Client: Which surface does this minibinder cover? The target is a 3'-5' exonuclease from an unclassified Shewanella, possibly a single domain of it.

Target sequence: MTTYESNVESIYAAEIAKKWIAQNAIILDTETTGLEWGCEVVEIAAIELATGNIIMNTLVKPTTPIPDEVIAIHGITNDMVENAPEFNLVLIDLLETTLGREIVAWNASFDLRLLLSTLHITMPFTVECQLVPCIRQHSDNTNRWHCAMLNYAQFRGDWNNAYGEYKWHSLDNAAKQMGIELPSTRHRALEDCQLAREVILTMAAINNDKCPF

Starting binder, 65 residues: MATREDVDEFIESLAEKIRSGESTEEELEKAADDFYDKSPEVMQKFFGNKKKMRIFLKFLMILLR

Modelled complex:
């Protein structure tokens, strides 16, 4: 891959970021009881990409306790979620507030999978079957989920020959690479939405002549 | 003693009424409210309140036309 081809791929990724802004996309982030299917969402944040306005910022009471090793990562304790709304109350509001909008997340397949896992655990099968497409797609069956992590990987252009793909970067590392100051504290879902927004806006603002990679 | 299975049957019934086109939005809302009032504990567990159940019904109508 030549320097010119890498620059073209980075320009395309920046144009995608601009498109998300123009579409009035939502940035979403979650915290969970774990990483695998069968784990549950315990925090949801959603903000408008263009404005930074907060659409949702809530804890979610899980049906199973949060493991200690997971609490150590995000700081959300079982006491904190004891009186939080259950997923069913939060999900319907989330769907209403995101109707017709594109959804952007850092590693979007993770957040989507964990929303679907939580839905599977908490709702009757028939309700689940009806809500899955509402979560995944627009009414015309087009995909509404977009991954900022993959877009950033293409923007940065670090090809990984071992895997045949661009190298993925954590949100923290992407922010550092873009010169964005990290908060000094633990990342909760809202803070991660705000950080992802800064990365996306910075990608969208970079002129082809000034690409740092 | 309404159950998870009773909710499944009810939602299937709503979906069929929406697909058939024979029920108005008002009739569907009334059916949802009536089922909620008949089975408040299980419906509150899954939908929270009548307002959220009606929002869910709107999504069903969008999905199923």
């Amino acid at each position: 891959m030549t320097t010119y081809e890498s620059n073209v791929e980075s320009i395309y990724a920046a144009e995608i970021a601009k498109k998300w802004i123009a579409q009035n996309a939502i940035i979403l982030d979650t915290e969970t009881t774990g990483l695998e299917w069968g784990c549950e969402v315990v925090e949801i944040a959603a903000i408008e990409l263009a404005t930074g306005n907060i659409i949702m910022n809530t804890l979610v009471k899980p049906t199973t306790p949060i493991p200690d090793e997971v609490i150590a990562i995000h700081g959300i304790t079982n006491d904190m979620v004891e009186n939080a709304p259950e997923f069913n109350l939060v999900l319907i509001d989330l769907l209403e507030t995101t109707l017709g909008r594109e959804i952007v997340a850092w590693n979007a397949s993770f957040d989507l999978r964990l929303l679907l896992s939580t839905l599977h655990i908490t709702m009757p099968f028939t309700v689940e079957c009806q809500l899955v497409p509402c979560i995944r797609q627009h009414s015309d069956n087009t995909n509404r989920w977009h991954c900022a992590m993959l877009n950033y990987a293409q923007f940065r252009g670090d090809w990984n020959n071992a895997y045949g793909e661009y190298k993925w970067h954590s949100l923290d590392n992407a922010a550092k690479q873009m010169g964005i100051e990290l908060p000094s504290t633990r990342h909760r879902a809202l803070e991660d939405c705000q950080l992802a927004r800064e990365v996306i806006l910075t990608m969208a603002a970079i002129n082809n002549d000034k690409c740092p990679f | 003693m309404a159950t998870r299975e009773d909710v499944d049957e009810f939602i299937e019934s709503l979906a069929e009424k929406i697909r058939s086109g024979e029920s108005t939005e008002e009739e569907l809302e009334k059916a949802a409210d009536d089922f909620y009032d008949k089975s408040p504990e299980v419906m509150q567990k899954f939908f929270g309140n009548k307002k959220k159940m009606r929002i869910f019904l709107k999504f069903l109508m969008i999905l199923l036309r």

Consultant: The site is a patch of neighbouring helices and loops, with hydrophobic side chains set among polar and acidic ones. Every structure and binding effect here is computed, and none is an experimental measurement.

Client: What does the swap L63N do in the binder's fourth helix?

Consultant: Predicted affinity rises sharply, making this variant the running best. The starting binder has no reliable placement, whereas Asn63 hydrogen-bonds to the backbone and side chain of target Gln130. Leucine's side chain cannot do that, so the amide probably helps locate the helix.

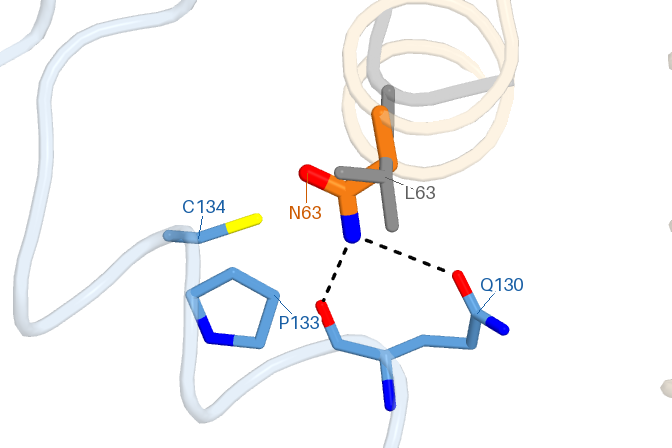
L63N, with the old side chain in gray, the new one in orange, and target Gln130, Pro133 and Cys134 in blue. These views use one predicted model apiece and draw its polar contacts as dashes; the description keeps to bonds found in a majority of the models.

Client: And D8Y, in the first helix?

Consultant: Predicted affinity falls steeply, so Asp8 stays. The aspartate hydrogen-bonds to the backbone and side chain of target Thr126. Tyrosine instead rests on target Pro124 and bonds to the backbone of Thr122, and the binder shifts. In this background, the new contacts apparently fail to replace the hold on Thr126.

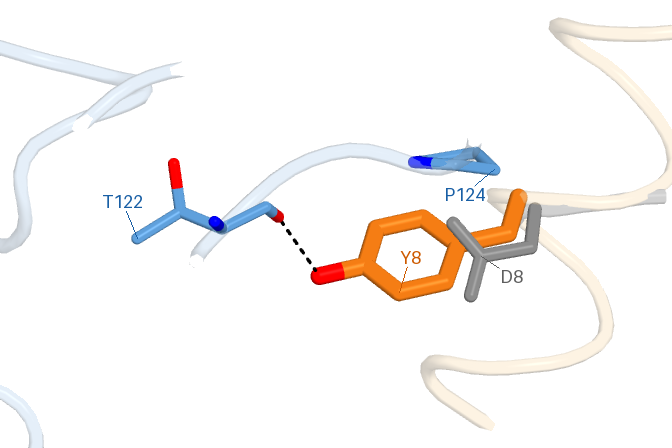
D8Y near target Thr122 and Pro124, with the old binder laid onto the new pose.

Client: What about F56L, in the fourth helix?

Consultant: Predicted affinity falls, and the swap is dropped. Binder Phe56 spans target Val127, Gln130 and Leu131, while the smaller leucine reaches only Leu131. Binder Asn63 also loses its bond to the Gln130 backbone. This pose seems to benefit from the ring's reach.

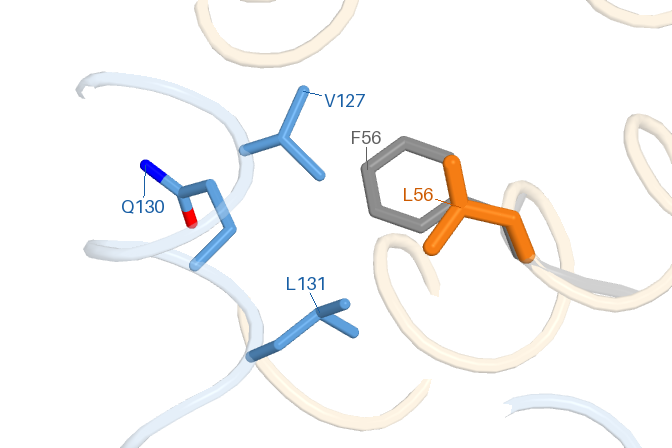
F56L beside target Val127, Gln130 and Leu131.

Client: How do E22S, I55V, F59A and I62E fare together?

Consultant: Predicted affinity falls a long way, and none is kept. The variant has no dependable pose. Previously, binder Ile55 lies against target Ile92 and Glu96, Phe59 against Leu95, Glu96, Leu99 and Cys134, and Ile62 against Ser139; the binder's loop residue Glu22 makes no lasting contact. Stripping hydrophobic surface from the fourth helix may be responsible, but no swap is isolated.

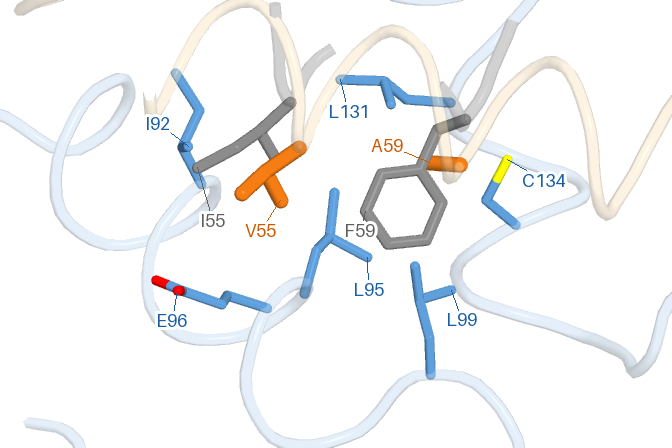
F59A and I55V with target Ile92, Leu95, Glu96, Leu99 and Cys134.

Client: What happens with D8I?

Consultant: Predicted affinity falls, leaving the running best unchanged. Isoleucine touches target Pro124 but cannot reproduce aspartate's hydrogen bonds to Thr126. The binder moves, and its Ile11 and Glu12 leave Thr126 too. Binder Arg4 gains bonds to target Glu86 and Asn88, seemingly too little to compensate.

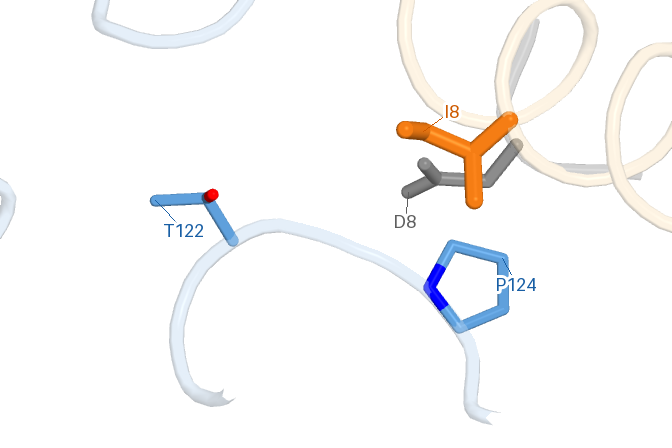
D8I near target Thr122 and Pro124, with the old binder laid onto the new pose.

Client: And R4I, D8V, F47T and L64H?

Consultant: Predicted affinity falls heavily, so the set is discarded. Binder positions 4 and 8 lose their hydrogen bonds to target Met123 and Thr126 respectively, retaining only packing. In the third helix, Thr47 meets target Ile92 instead of Val127, while His64 at the binder's tail bonds to Gln130. The lost hydrogen bonds are a plausible cause, though the effects cannot be separated.

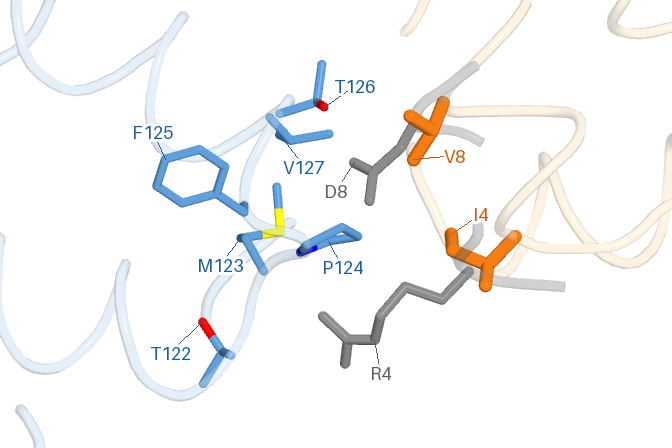
D8V and R4I along the target stretch from Thr122 to Val127.

Client: What does I11N do in the first helix?

Consultant: There is a large fall in predicted affinity, and Ile11 remains. Asparagine preserves isoleucine's contact with target Thr126 and adds hydrogen bonds to Thr126 and Gln130. However, binder Asn63 loses a bond to Gln130, and Phe56 loses its packing there. The new amide may compete for a partner that is already engaged.

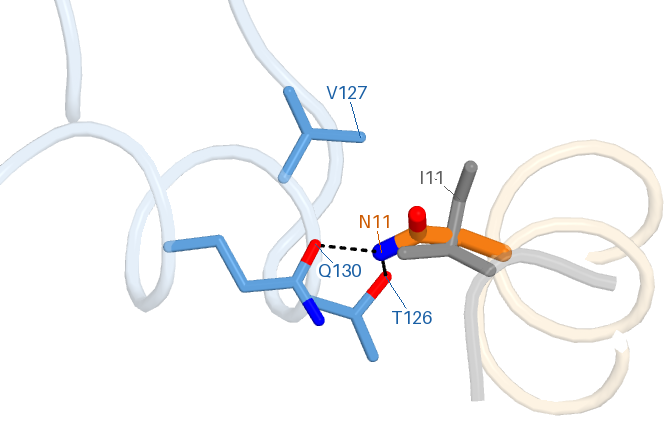
I11N beside target Thr126, Val127 and Gln130.

Client: How about E12P, F47T, F59V and L64F?

Consultant: Predicted affinity falls sharply, and nothing carries forward. Binder Val59 misses target Leu99 and Cys134, Thr47 trades Val127 for Ile92, and Phe64 settles against Gln130 and Cys134. Binder Pro12 still touches target Thr126, but Asp8 loses its side-chain bonds there. Proline lacks a backbone hydrogen donor and may distort the first helix, although the other swaps could also contribute.

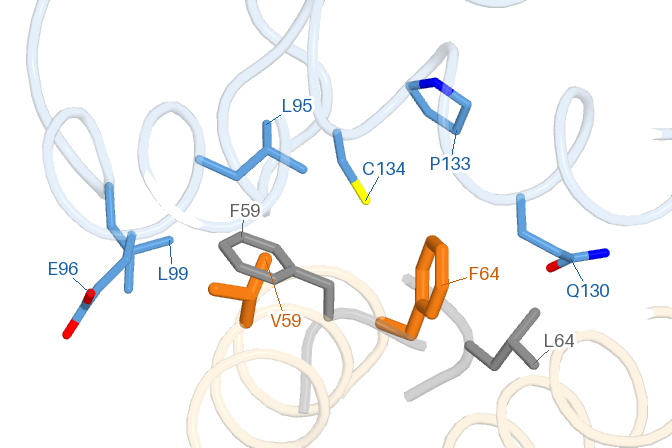
F59V and L64F with target Leu95, Glu96, Leu99, Gln130 and Cys134.

Client: What comes of D8G?

Consultant: Predicted affinity falls far below the running best, which stands. Glycine removes the side chain that bonds to target Thr126, and no convincing pose remains. Its flexibility may also loosen the helix.

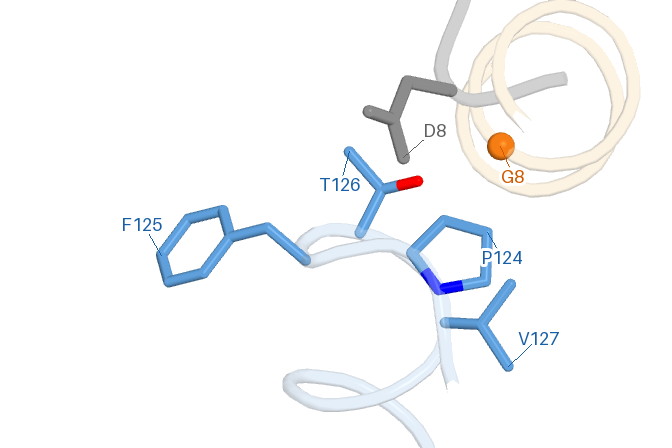
D8G near target Pro124, Phe125, Thr126 and Val127.

Client: What about D8Y with Q44E, F56L and K58R?

Consultant: Predicted affinity falls, so these are set aside. In a shifted pose, binder Tyr8 lies on target Pro124 and Val127 without aspartate's bonds to Thr126, and Leu56 retains only Leu131. Binder positions 44 and 58 have no consistent contact before or after. The losses resemble those of D8Y and F56L alone, but their shares here are unknown.

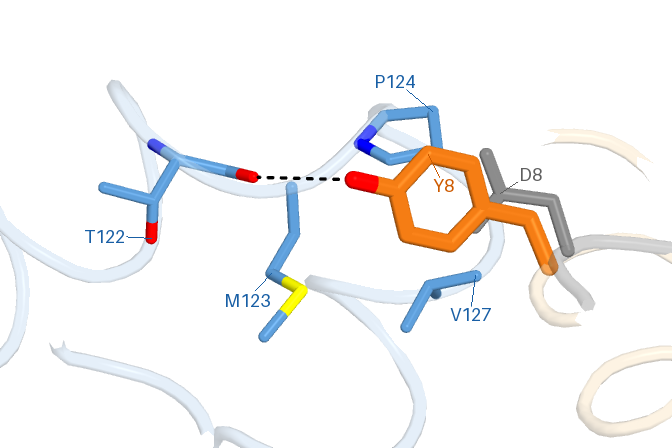
D8Y near target Pro124 and Val127, with the old binder laid onto the new pose.

Client: And D8Y with E12V, K45D and F59A?

Consultant: Predicted affinity rises, and all four join L63N in the running best. The binder shifts, with Tyr8 on target Pro124 and Val127, and Val12 taking over glutamate's contact with Thr126. Binder Asp45 lacks Lys45's backbone bond to target Asn88, and Ala59 keeps only Leu95. Meanwhile, binder Ala15 and Arg19 engage target Gln130, and Phe46 leans on Asn88. The accompanying swaps may allow a pose that suits tyrosine, but the gain belongs to the combination.

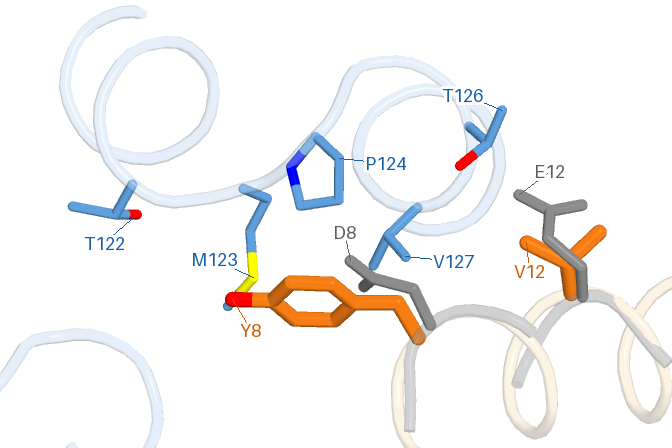
D8Y and E12V near target Pro124, Thr126 and Val127, with the old binder laid onto the new pose.

Client: What does R4E do, early in the first helix?

Consultant: Predicted affinity falls steeply, so Arg4 is retained. It only grazes target Asn88, which does not explain why the variant loses a reliable pose. Since Arg4 pairs with target Glu86 in some earlier variants, repulsion between glutamates is a reasonable guess.

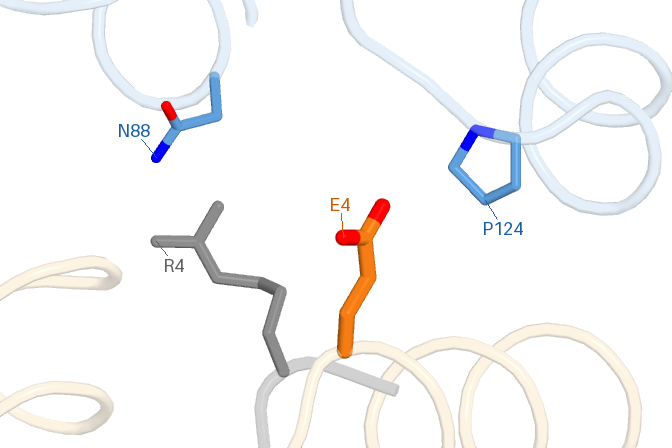
R4E near target Asn88 and Pro124, with the variant laid onto the earlier pose.

Client: And D45L, in the third helix?

Consultant: Predicted affinity falls, and Asp45 stays. Either residue just brushes target Asn88 and Leu89, and binder Arg4 even gains bonds to Glu86 and Asn88. The contacts do not account for this result.

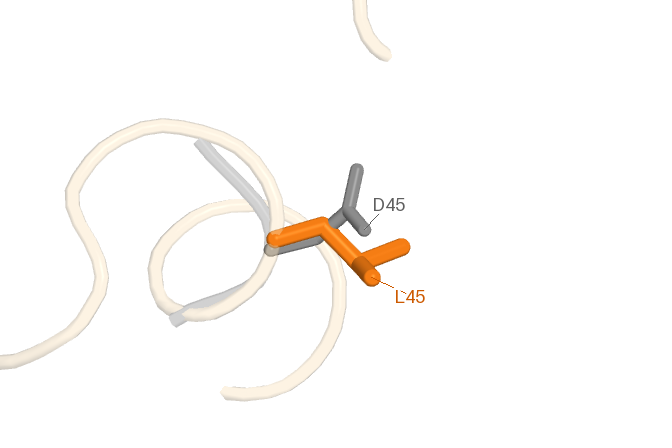
D45L, with no target residue close enough to be drawn.

Client: How do Y8W, F46M, L60N and N63T turn out?

Consultant: Predicted affinity falls greatly, and the running best holds. The variant cannot be placed with confidence. It alters binder Tyr8 on target Pro124 and Val127, Phe46 on Asn88 and Met123, and Asn63, now on Cys134. It also turns the binder's lightly engaged Leu60 polar. Disturbing several patches at once may be too much, with no single culprit identifiable.

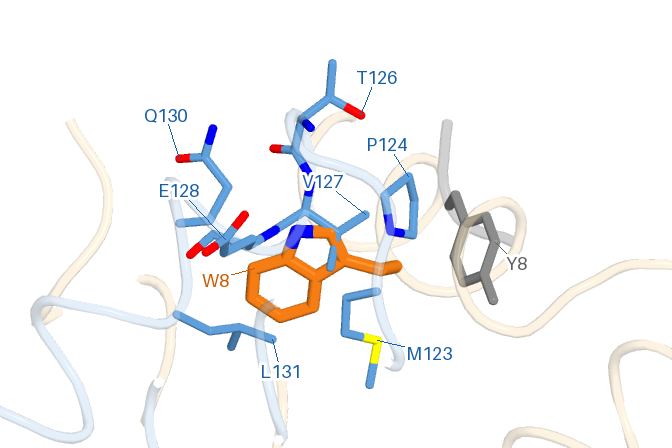
Y8W near target Pro124, Thr126 and Val127, with the variant laid onto the earlier pose.

Client: What about I11Y?

Consultant: Predicted affinity falls by a wide margin, so the swap is left out. Binder Ile11 only skims target Val127, whereas tyrosine presses against Val127, Gln130 and Leu131. Binder Lys52 then loses its packing on target Ile92, and Leu64 on Gln130. The ring may pry other parts of the interface apart.

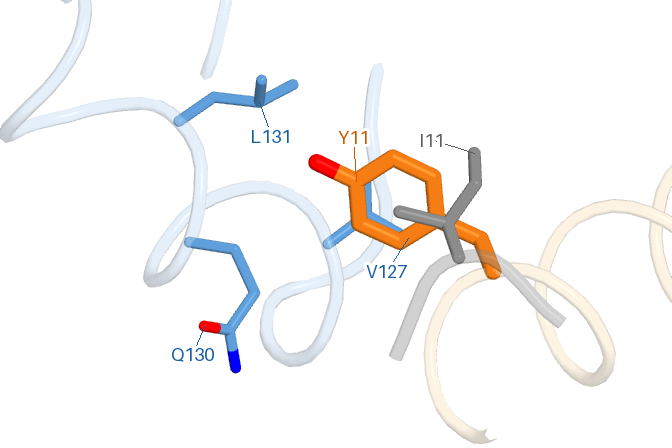
I11Y beside target Val127, Gln130 and Leu131.

Client: What does F56L do on the present running best?

Consultant: Predicted affinity rises, and Leu56 is carried forward. Here binder Phe56 sits against target Ile92, Leu95 and Leu131, while leucine makes only glancing contact with the last two. Binder Ala59 gains target Cys134, Leu60 gains Gln130, and Arg4 forms a salt bridge with Glu86. A smaller side chain may let the helix settle in this pose, although the same swap is unfavorable in the earlier one.

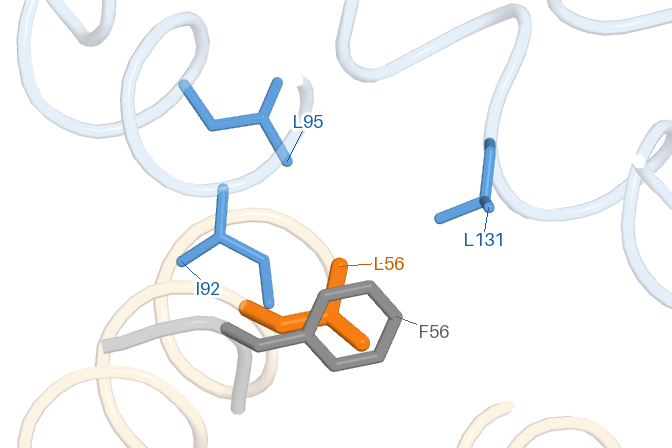
F56L beside target Ile92, Leu95 and Leu131.

Client: And R4E in this background?

Consultant: Predicted affinity falls sharply, and arginine stays. The swap removes the salt bridge to target Glu86, and no trustworthy pose survives. Bringing like charges together is a likely reason.

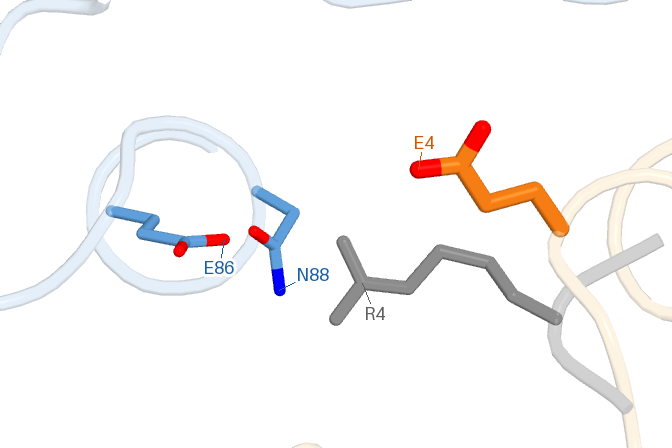
R4E near target Glu86 and Asn88, with the variant laid onto the earlier pose.

Client: How about Y8N, V12I, L60V and L64I?

Consultant: Predicted affinity falls heavily, and none is adopted. The variant has no well-defined placement. Beforehand, binder Tyr8 covers target Pro124 and Val127, Val12 meets Thr126 and Val127, Leu60 meets Gln130 and Cys134, and Leu64 meets Pro133. Losing the ring could matter, as could reshaping the other side chains.

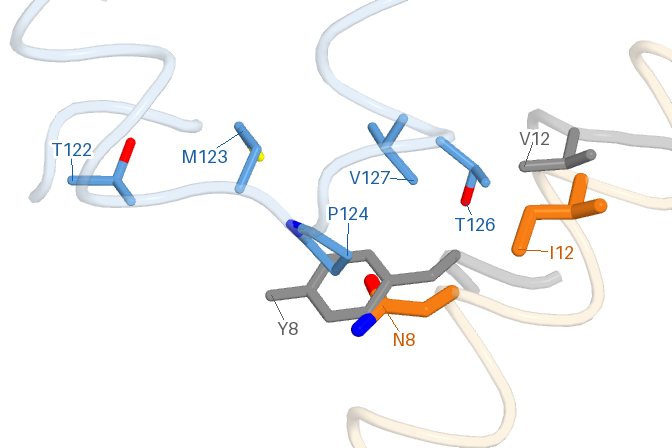
Y8N and V12I near target Pro124, Thr126 and Val127.

Client: Which design is best overall?

Consultant: The one carrying D8Y, E12V, K45D, F56L, F59A and L63N. Its predicted affinity is far above the start's, and its interface is modelled with confidence.

Final sequence: MATREDVYEFIVSLAEKIRSGESTEEELEKAADDFYDKSPEVMQDFFGNKKKMRILLKALMINLR

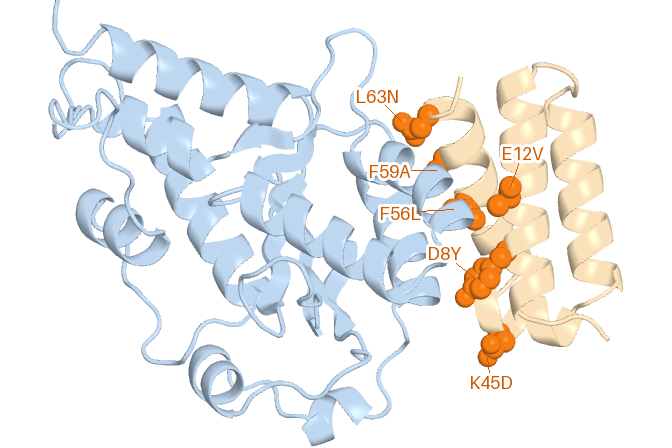
The whole final complex, with the target in pale blue, the binder in pale orange and side chains that differ from the start as orange spheres.

Client: So what does this target want from a binder?

Consultant: In the binder's first helix, the predictions favor a positive Arg4 facing target Glu86, aromatic Tyr8 over Pro124 and Val127, compact hydrophobic Ile11 and Val12 around Val127, and Arg19 bonding to Gln130. Tyr8 is favored only with its accompanying swaps; in the earlier pose, aspartate bonding to target Thr126 is preferred.

Binder Phe46 covers target Asn88 and Met123, Phe47 and Ile55 cover Ile92, and Lys52 pairs with Asp93 and Glu96, though none is tested alone. Further along the fourth helix, the favored design has modest hydrophobic residues at 56, 59 and 60, facing target Leu95, Leu131 and Cys134. It prefers asparagine to leucine at 63, which ends up against target Pro133 and Cys134.

The predictions disfavor glutamate at binder position 4, glycine at 8, asparagine or tyrosine at 11, and leucine at 45. They favor judging each side chain within its pose, since contacts gained locally can cost others elsewhere.